# Designing a minibinder for a Cohnella JAB domain protein

We start with a 65-residue, three-helix minibinder, resting against a helix and neighbouring loop of a JAB domain-containing protein from Cohnella.

Target: MKATINVGLENELVHTVRSRLPFESCGVIMGTVTGEVIEASGFRLIRNAAGRPATQFSFHPEDWIEIFFEAQKNQREIVGLFHSHPSGTIVPSESDLAGFVPWKTYWIVGLTEAGHEIGVYAQEPEARWSRLPLEIVSDGSSRRTAPPASSLADPKSV

Starting binder: SEKYVRLDENFIKELRIILKQIGIDKSKELLKKLIEEKKRAGKDPEKKDLDKFEEIIKEEIEEMQ

Modelled complex:
Amino acid sequence: MKATINVGLENELVHTVRSRLPFESCGVIMGTVTGEVIEASGFRLIRNAAGRPATQFSFHPEDWIEIFFEAQKNQREIVGLFHSHPSGTIVPSESDLAGFVPWKTYWIVGLTEAGHEIGVYAQEPEARWSRLPLEIVSDGSSRRTAPPASSLADPKSV
Amino acid sequence: SEKYVRLDENFIKELRIILKQIGIDKSKELLKKLIEEKKRAGKDPEKKDLDKFEEIIKEEIEEMQ
Repeated sequence: MKATINVGLENELVHTVRSRLPFESCGVIMGTVTGEVIEASGFRLIRNAAGRPATQFSFHPEDWIEIFFEAQKNQREIVGLFHSHPSGTIVPSESDLAGFVPWKTYWIVGLTEAGHEIGVYAQEPEARWSRLPLEIVSDGSSRRTAPPASSLADPKSV
Repeated sequence: SEKYVRLDENFIKELRIILKQIGIDKSKELLKKLIEEKKRAGKDPEKKDLDKFEEIIKEEIEEMQ
């Protein structure tokens, strides 16, 4: 099993969680499951309701409920849950592991001054967690058809 | 008019997970909101889905007590 994310979506996710420093951000990953591939196609923030939000996260219950039902009404799948680490690590803490619910995947966004790292985890039997491969893919919209103006592969115009 | 989603086994499983995560007090608040929504729906075809949601939420609240 592996996860994929388009480079544009990854950049949007990282930018969003970075803009909320020094607090941990959290929310859901929208996407699809095709065989052994989990493809991220979007995300939604959930307010962090933790008492110490700089080092902890907790899903705001009303936002969680609203997003869950909204996704179902729009036939969108929540393929993962995510939160960010201002510390930069993508290793789940003991607190993270104790709070993980049995969702298909967990995504941790580690933020550093120089950049970021993303870890994706799946729950194994016996409440264990394994790291999944994450593939960052080029813009999928340009793979199948020639884009109108952007097909002018000119570095100056990007 | 909102779109309604057909209940399936995966949705019910995920709903139970969320109810356990948000805890008993928030689950009771959700149940109350759902009962009010059912009253407004009357004989709407979606009432059967709301009846099933109510059943699931009541079961999870009872298990948490």

Binder helix 1 supplies most of the interface: F11, L15 and I18 cover an aromatic patch formed by target W64, F68, F69 and W103. Helix 2 meets target P61, I65 and F69, and helix 3 also reaches F69. All structures and binding outcomes here are computed, not measured.

Each step swaps binder residues in the parent sequence, the best design so far, and is judged against it. Only improvements are carried forward.

## Step 1: E14→N + K38→L

E14 rests on target F68 and W103; K38 has no steady partner. The variant is thought to leave this binder far less able to bind the target. No reliable pose emerges, so contacts cannot tell us which swap is responsible.

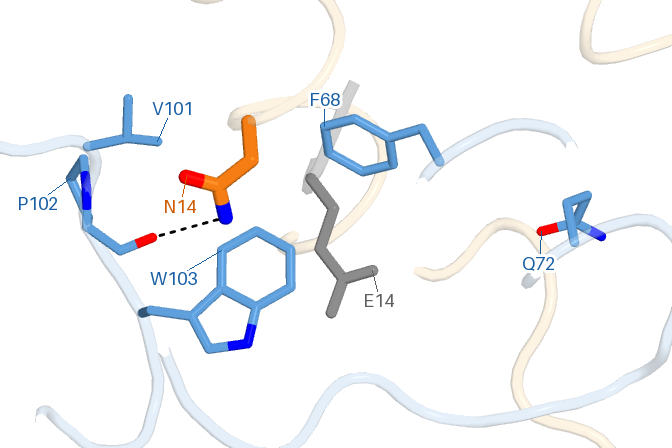
E14→N near target F68 and W103, with the old side chain gray, the new one orange and target residues blue. These views use one predicted model apiece and draw its polar contacts as dashes; the description keeps to bonds found in a majority of the models.

## Step 2: E2→F + I17→V

E2 grazes target K73, while I17 lies against the target loop at V101, P102 and W103. Here's my read on the prediction: probably a large loss in affinity. The pose is uncertain. Valine may be too short for the loop, though E2→F could also contribute.

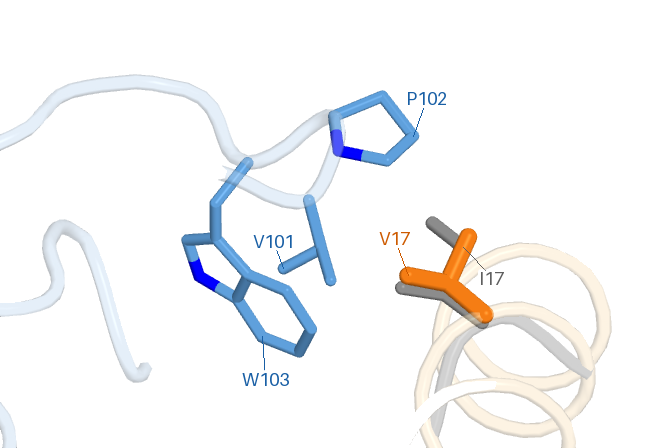
I17→V, overlaid on the parent's pose, beside target V101, P102 and W103.

## Step 3: I17→F + I22→L

I17 meets that same loop, and I22 covers target P61 and I65. If we introduce these swaps, we expect much looser binding. The binder cannot be placed confidently. Both replacements are hydrophobic, which suggests that shape matters at one or both sites.

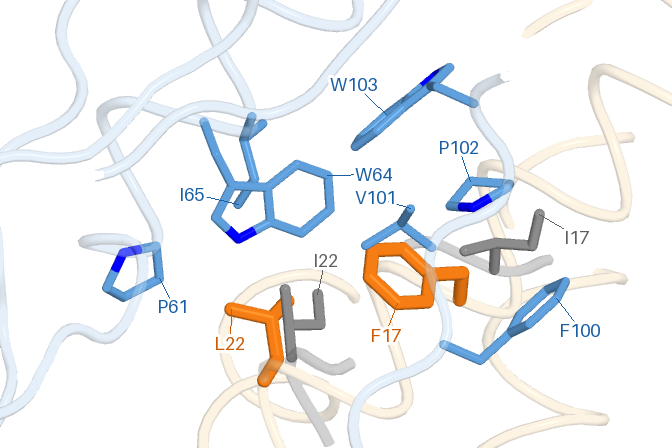
I17→F + I22→L among target P61, I65, V101, P102 and W103.

## Step 4: L15→E + I18→D

L15 contacts target F68 and F69; I18 sits against target W64, F68 and W103. This variant is predicted to be far less able to bind. There is no dependable pose, but burying carboxylates against aromatic rings would likely strip away their water without offering compensating partners.

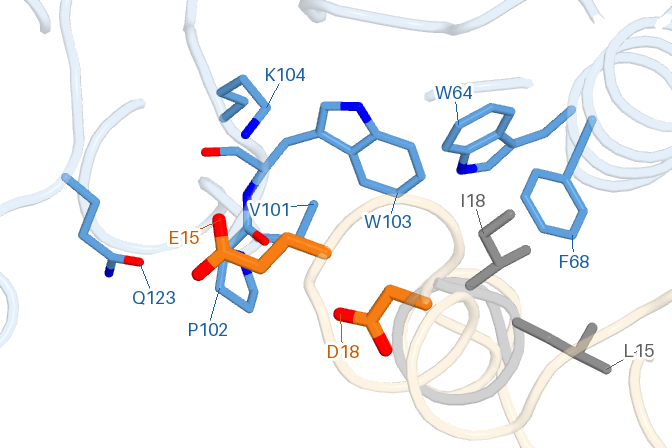
L15→E + I18→D, overlaid on the parent's pose, near target W64, F68 and W103.

## Step 5: V5→I + E14→N

V5 touches target Q72, and E14 lies on target F68 and W103. My read on the prediction: probably a gain in affinity. This becomes the parent sequence.

I5 reaches target F69, Q72 and K73, and N14 keeps both aromatic partners, although I17 loses target W103. The larger I5 may pack better, and a neutral amide may suit the rings better than a charge. Since E14→N also appears in step 1, either K38→L hurts there or V5→I compensates here.

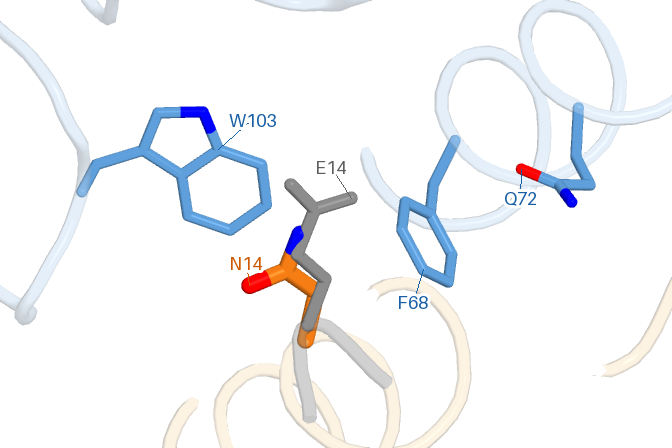
E14→N beside target F68, Q72 and W103.

## Step 6: I5→T + D8→T

I5 contacts target F69, Q72 and K73, while D8 brushes Q72. With these swaps, we expect looser binding. Neither threonine holds a contact, and R6 loses its backbone hydrogen bond to target Q72. A smaller, more polar residue 5 may loosen this end of the helix.

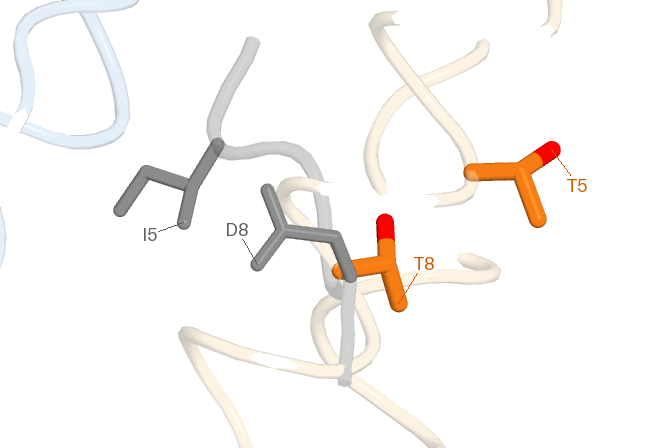
I5→T + D8→T, with the parent overlaid on the new pose.

## Step 7: F11→R + Q21→L

F11 nestles against target F68, F69 and Q72; Q21 hydrogen-bonds to target W64 and touches V101. The variant is predicted to leave the binder far less able to bind.

R11 hydrogen-bonds to target Q72 and the R76 backbone but abandons the rings, and I5, N14 and L15 each lose an aromatic contact. L21 keeps only target V101. The new polar bonds apparently cannot repay these losses.

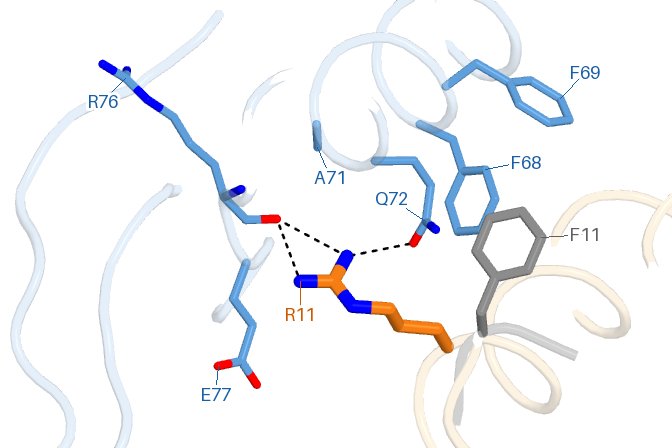
F11→R among target F68, F69, Q72 and R76.

## Step 8: F11→N + E37→R

F11 sits on the aromatic patch; E37 has no stable contact. My read on the computed result: probably a large drop in affinity. N11 hydrogen-bonds to target Q72 but leaves the rings, and R37 approaches the similarly charged target K73. Lost packing and repulsion may both contribute.

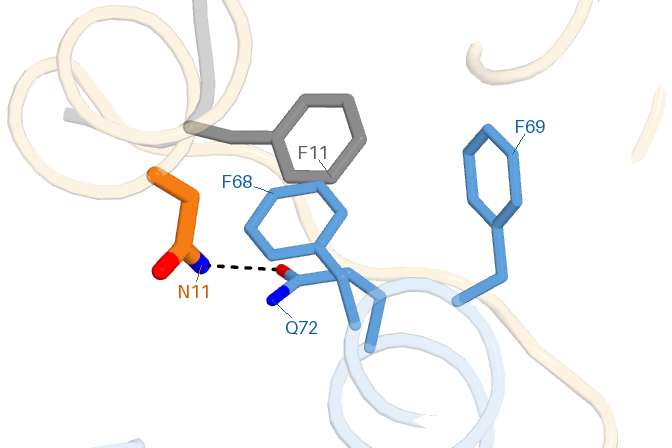
F11→N beside target F68, F69 and Q72.

## Step 9: Y4→L + I5→Q

Y4 skims target K73, and I5 lies against target F69, Q72 and K73. If we make both swaps, we expect much weaker binding. The binder shifts, neither new residue holds a contact, and R6 loses its backbone hydrogen bond. As in step 6, losing isoleucine's packing is a plausible cause.

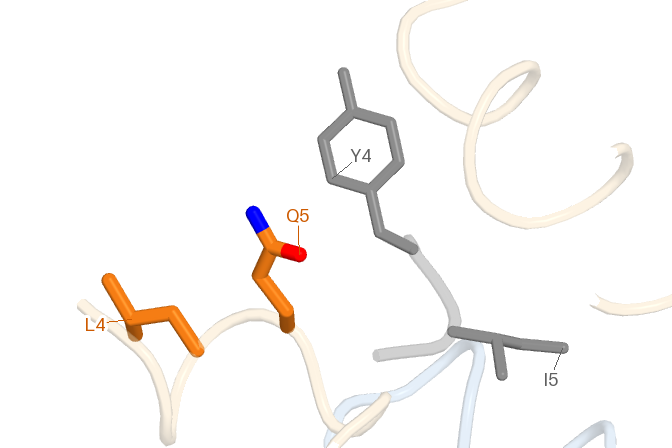
Y4→L + I5→Q, with the parent overlaid on the new pose.

## Step 10: I22→T + F53→Y

I22 covers target P61 and I65; F53 has no steady contact in this parent. The variant is predicted to be far less able to bind. T22 keeps both partners, Y53 grazes target Q72, and I5 loses target F69. These modest changes hardly explain the drop, though partly burying either new hydroxyl could be costly.

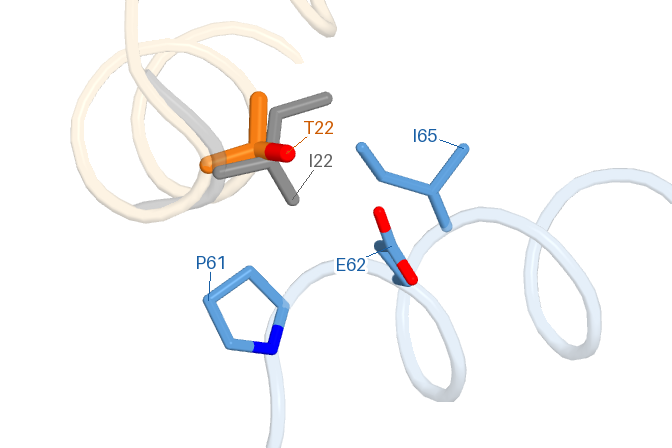
I22→T near target P61, E62 and I65, with the parent overlaid on the new pose.

## Step 11: N14→H + I18→Y

N14 and I18 share target F68 and W103, and I18 also meets W64. Here's my read on the prediction: probably a steep loss in affinity. No trustworthy pose results. Tyrosine may overcrowd the centre of the interface, but its effect cannot be separated from histidine's.

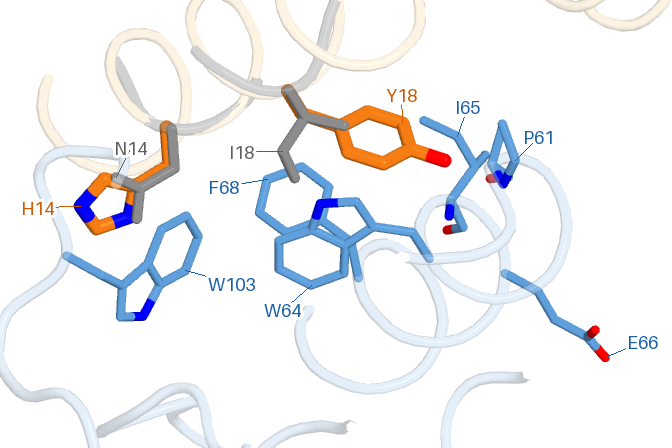
N14→H + I18→Y, overlaid on the parent's pose, near target W64, F68 and W103.

## Step 12: K3→E + Y4→H

K3 leans on target K73, which Y4 only brushes. If we introduce this pair, we expect looser binding. Neither replacement keeps a steady contact. Glutamate forms no salt bridge with target K73, so the packing seems to be lost for nothing in return.

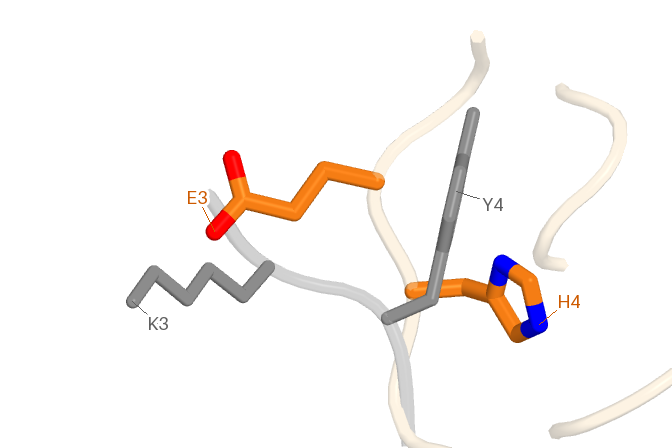
K3→E + Y4→H, with the parent overlaid on the new pose.

## Step 13: R6→K + F11→L

R6 makes a backbone hydrogen bond to target Q72; F11 contacts target F68, F69 and Q72. This variant is modelled as far less able to bind. The pose moves, K6 disengages, and L11 retains only target F68. Together with steps 7 and 8, this suggests that position 11 needs its broad ring, although F11 never changes alone.

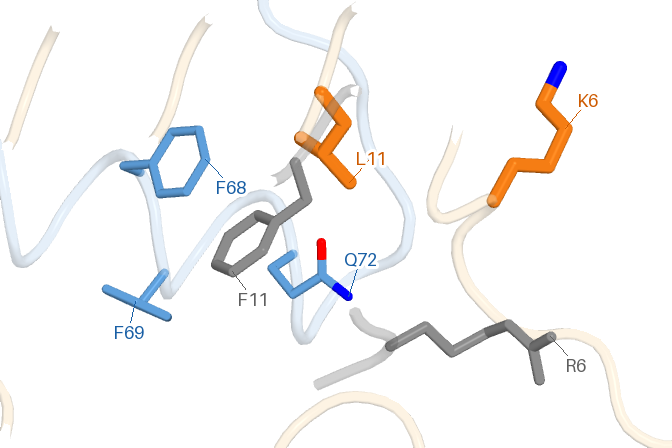
R6→K + F11→L near target F68, F69 and Q72.

## Step 14: K3→D + L30→W

K3 touches target K73, and L30 rests on target I65 and F69. My read on the computed outcome: probably a loss in affinity. D3 loses its contact, W30 keeps both partners, and the salt bridge to target E62 passes from binder K26 to K33. Losing K3 may matter, as in step 12, or tryptophan may nudge helix 2.

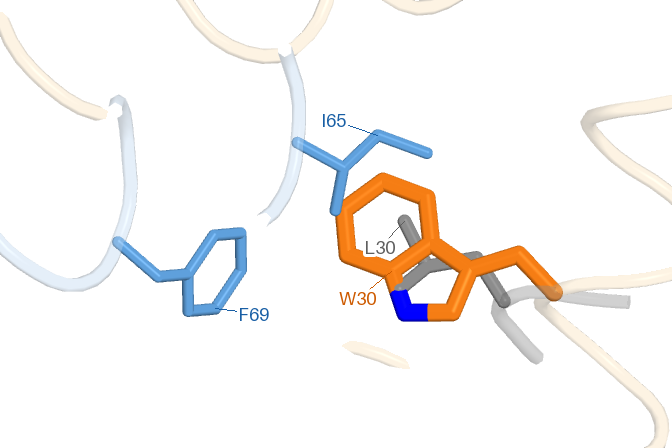
L30→W against target I65 and F69.

## Step 15: I5→F + I17→L

I5 meets target F69, Q72 and K73; I17 meets target V101 and P102. With both swaps, we expect weaker binding. F5 finds no steady partner, and L17 keeps only target V101. Isoleucine's shape appears to fit better at one or both sites.

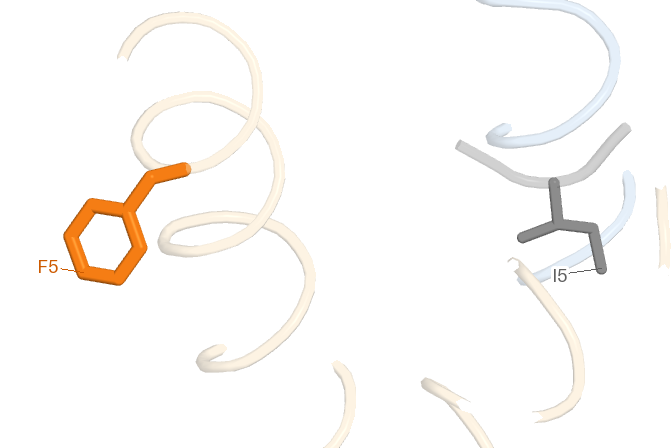
I5→F, with the parent overlaid on the new pose.

## Step 16: I5→L + N14→R

I5 has those same three partners, and N14 lies on target F68 and W103. The variant is predicted to leave the binder less able to bind. Both replacements keep their partners, so contacts do not explain the result. Altered branching or the added charge might.

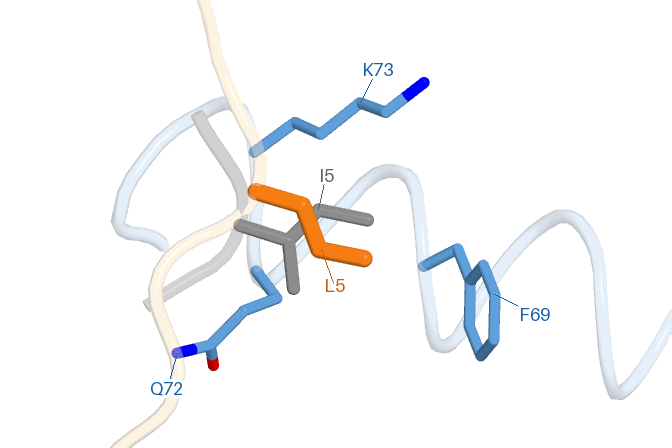
I5→L beside target F69, Q72 and K73.

## Step 17: D8→Y + K26→S

D8 grazes target Q72; K26 rests on target P61 and forms a salt bridge with E62. My read on the prediction: probably a gain in affinity. Both swaps join the parent sequence.

Y8 only brushes target Q72, and S26 skims target P61 and I65. Elsewhere, I5 loses its three partners, while Y4 and L7 gain target Q75 and R6 forms a salt bridge with target E77. The benefit may therefore be indirect, arising as helix 1 resettles.

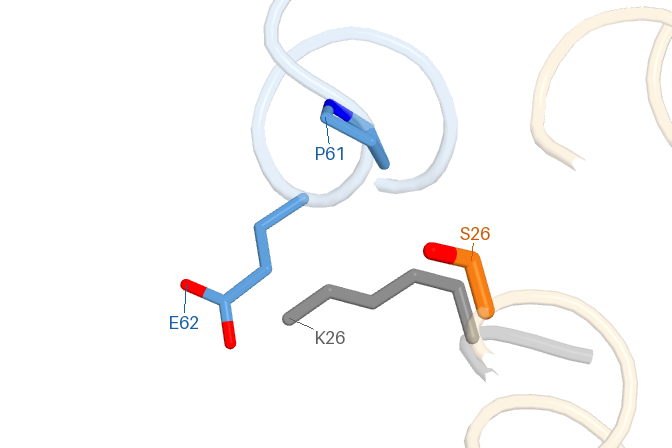
K26→S beside target P61 and E62.

## Step 18: L30→A + I57→F

L30 covers target I65 and F69; I57 has no steady contact. If we introduce these swaps, we expect tighter binding, so both are kept.

The pose shifts: A30 meets target P61, E62 and I65, and F57 reaches I65. K33 gains a salt bridge to target E62 and L34 meets target E66, while R6 loses its bridge and F11 leaves target F69. Alanine may let helix 2 settle closer as phenylalanine fills the neighbouring space.

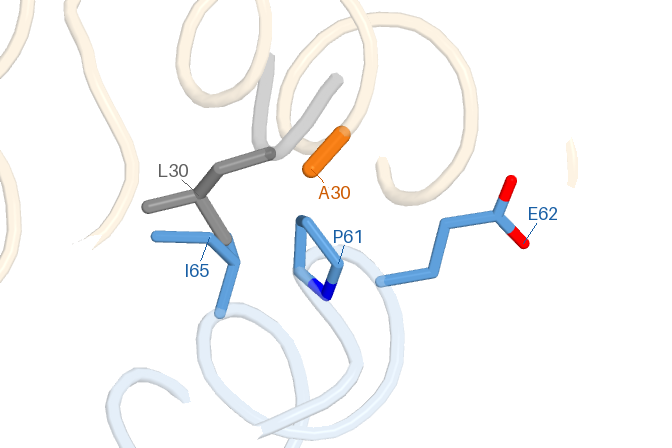
L30→A near target P61, E62 and I65, with the parent overlaid on the new pose.

## What this target wants

The best design comes from step 18 and carries V5→I + D8→Y + E14→N + K26→S + L30→A + I57→F. It is predicted to bind far better than the start, with a confidently modelled interface.

Final binder: SEKYIRLYENFIKNLRIILKQIGIDSSKEALKKLIEEKKRAGKDPEKKDLDKFEEIFKEEIEEMQ

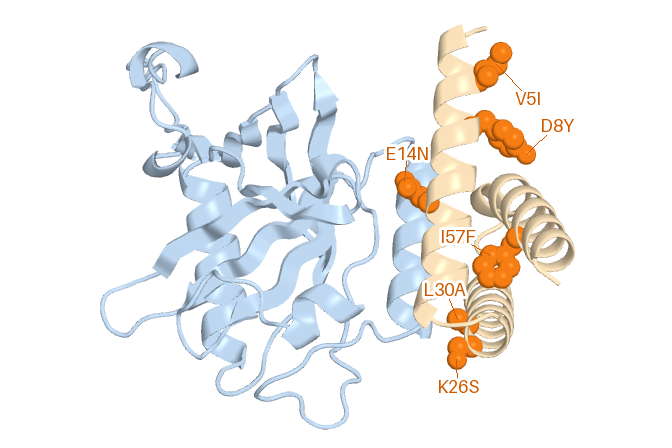
The final complex, with the target pale blue, the binder pale orange and side chains that differ from the start as orange spheres.

The predictions favor a closely fitted hydrophobic face on helix 1. F11, L15 and I18 gather around target F68, with neutral N14 alongside. I17 follows the target loop from V101 to W103, I22 covers target P61 and I65, and Q21 hydrogen-bonds to target W64.

On helix 2, they favor small residues at 26 and 30, near target P61. L34, with L50, F53 and F57 from helix 3, extends the hydrophobic cover over target I65 and F69. Complementary charges line the rim: binder K33, K38 and E46 pair with target E62, E70 and K73, respectively.

The predictions argue against charges at 11, 15 or 18, losing the F11 ring, reshaping the isoleucines at 17, 18 or 22, and adding bulk at 30. Because every step pairs two swaps, these preferences for individual positions remain inferences.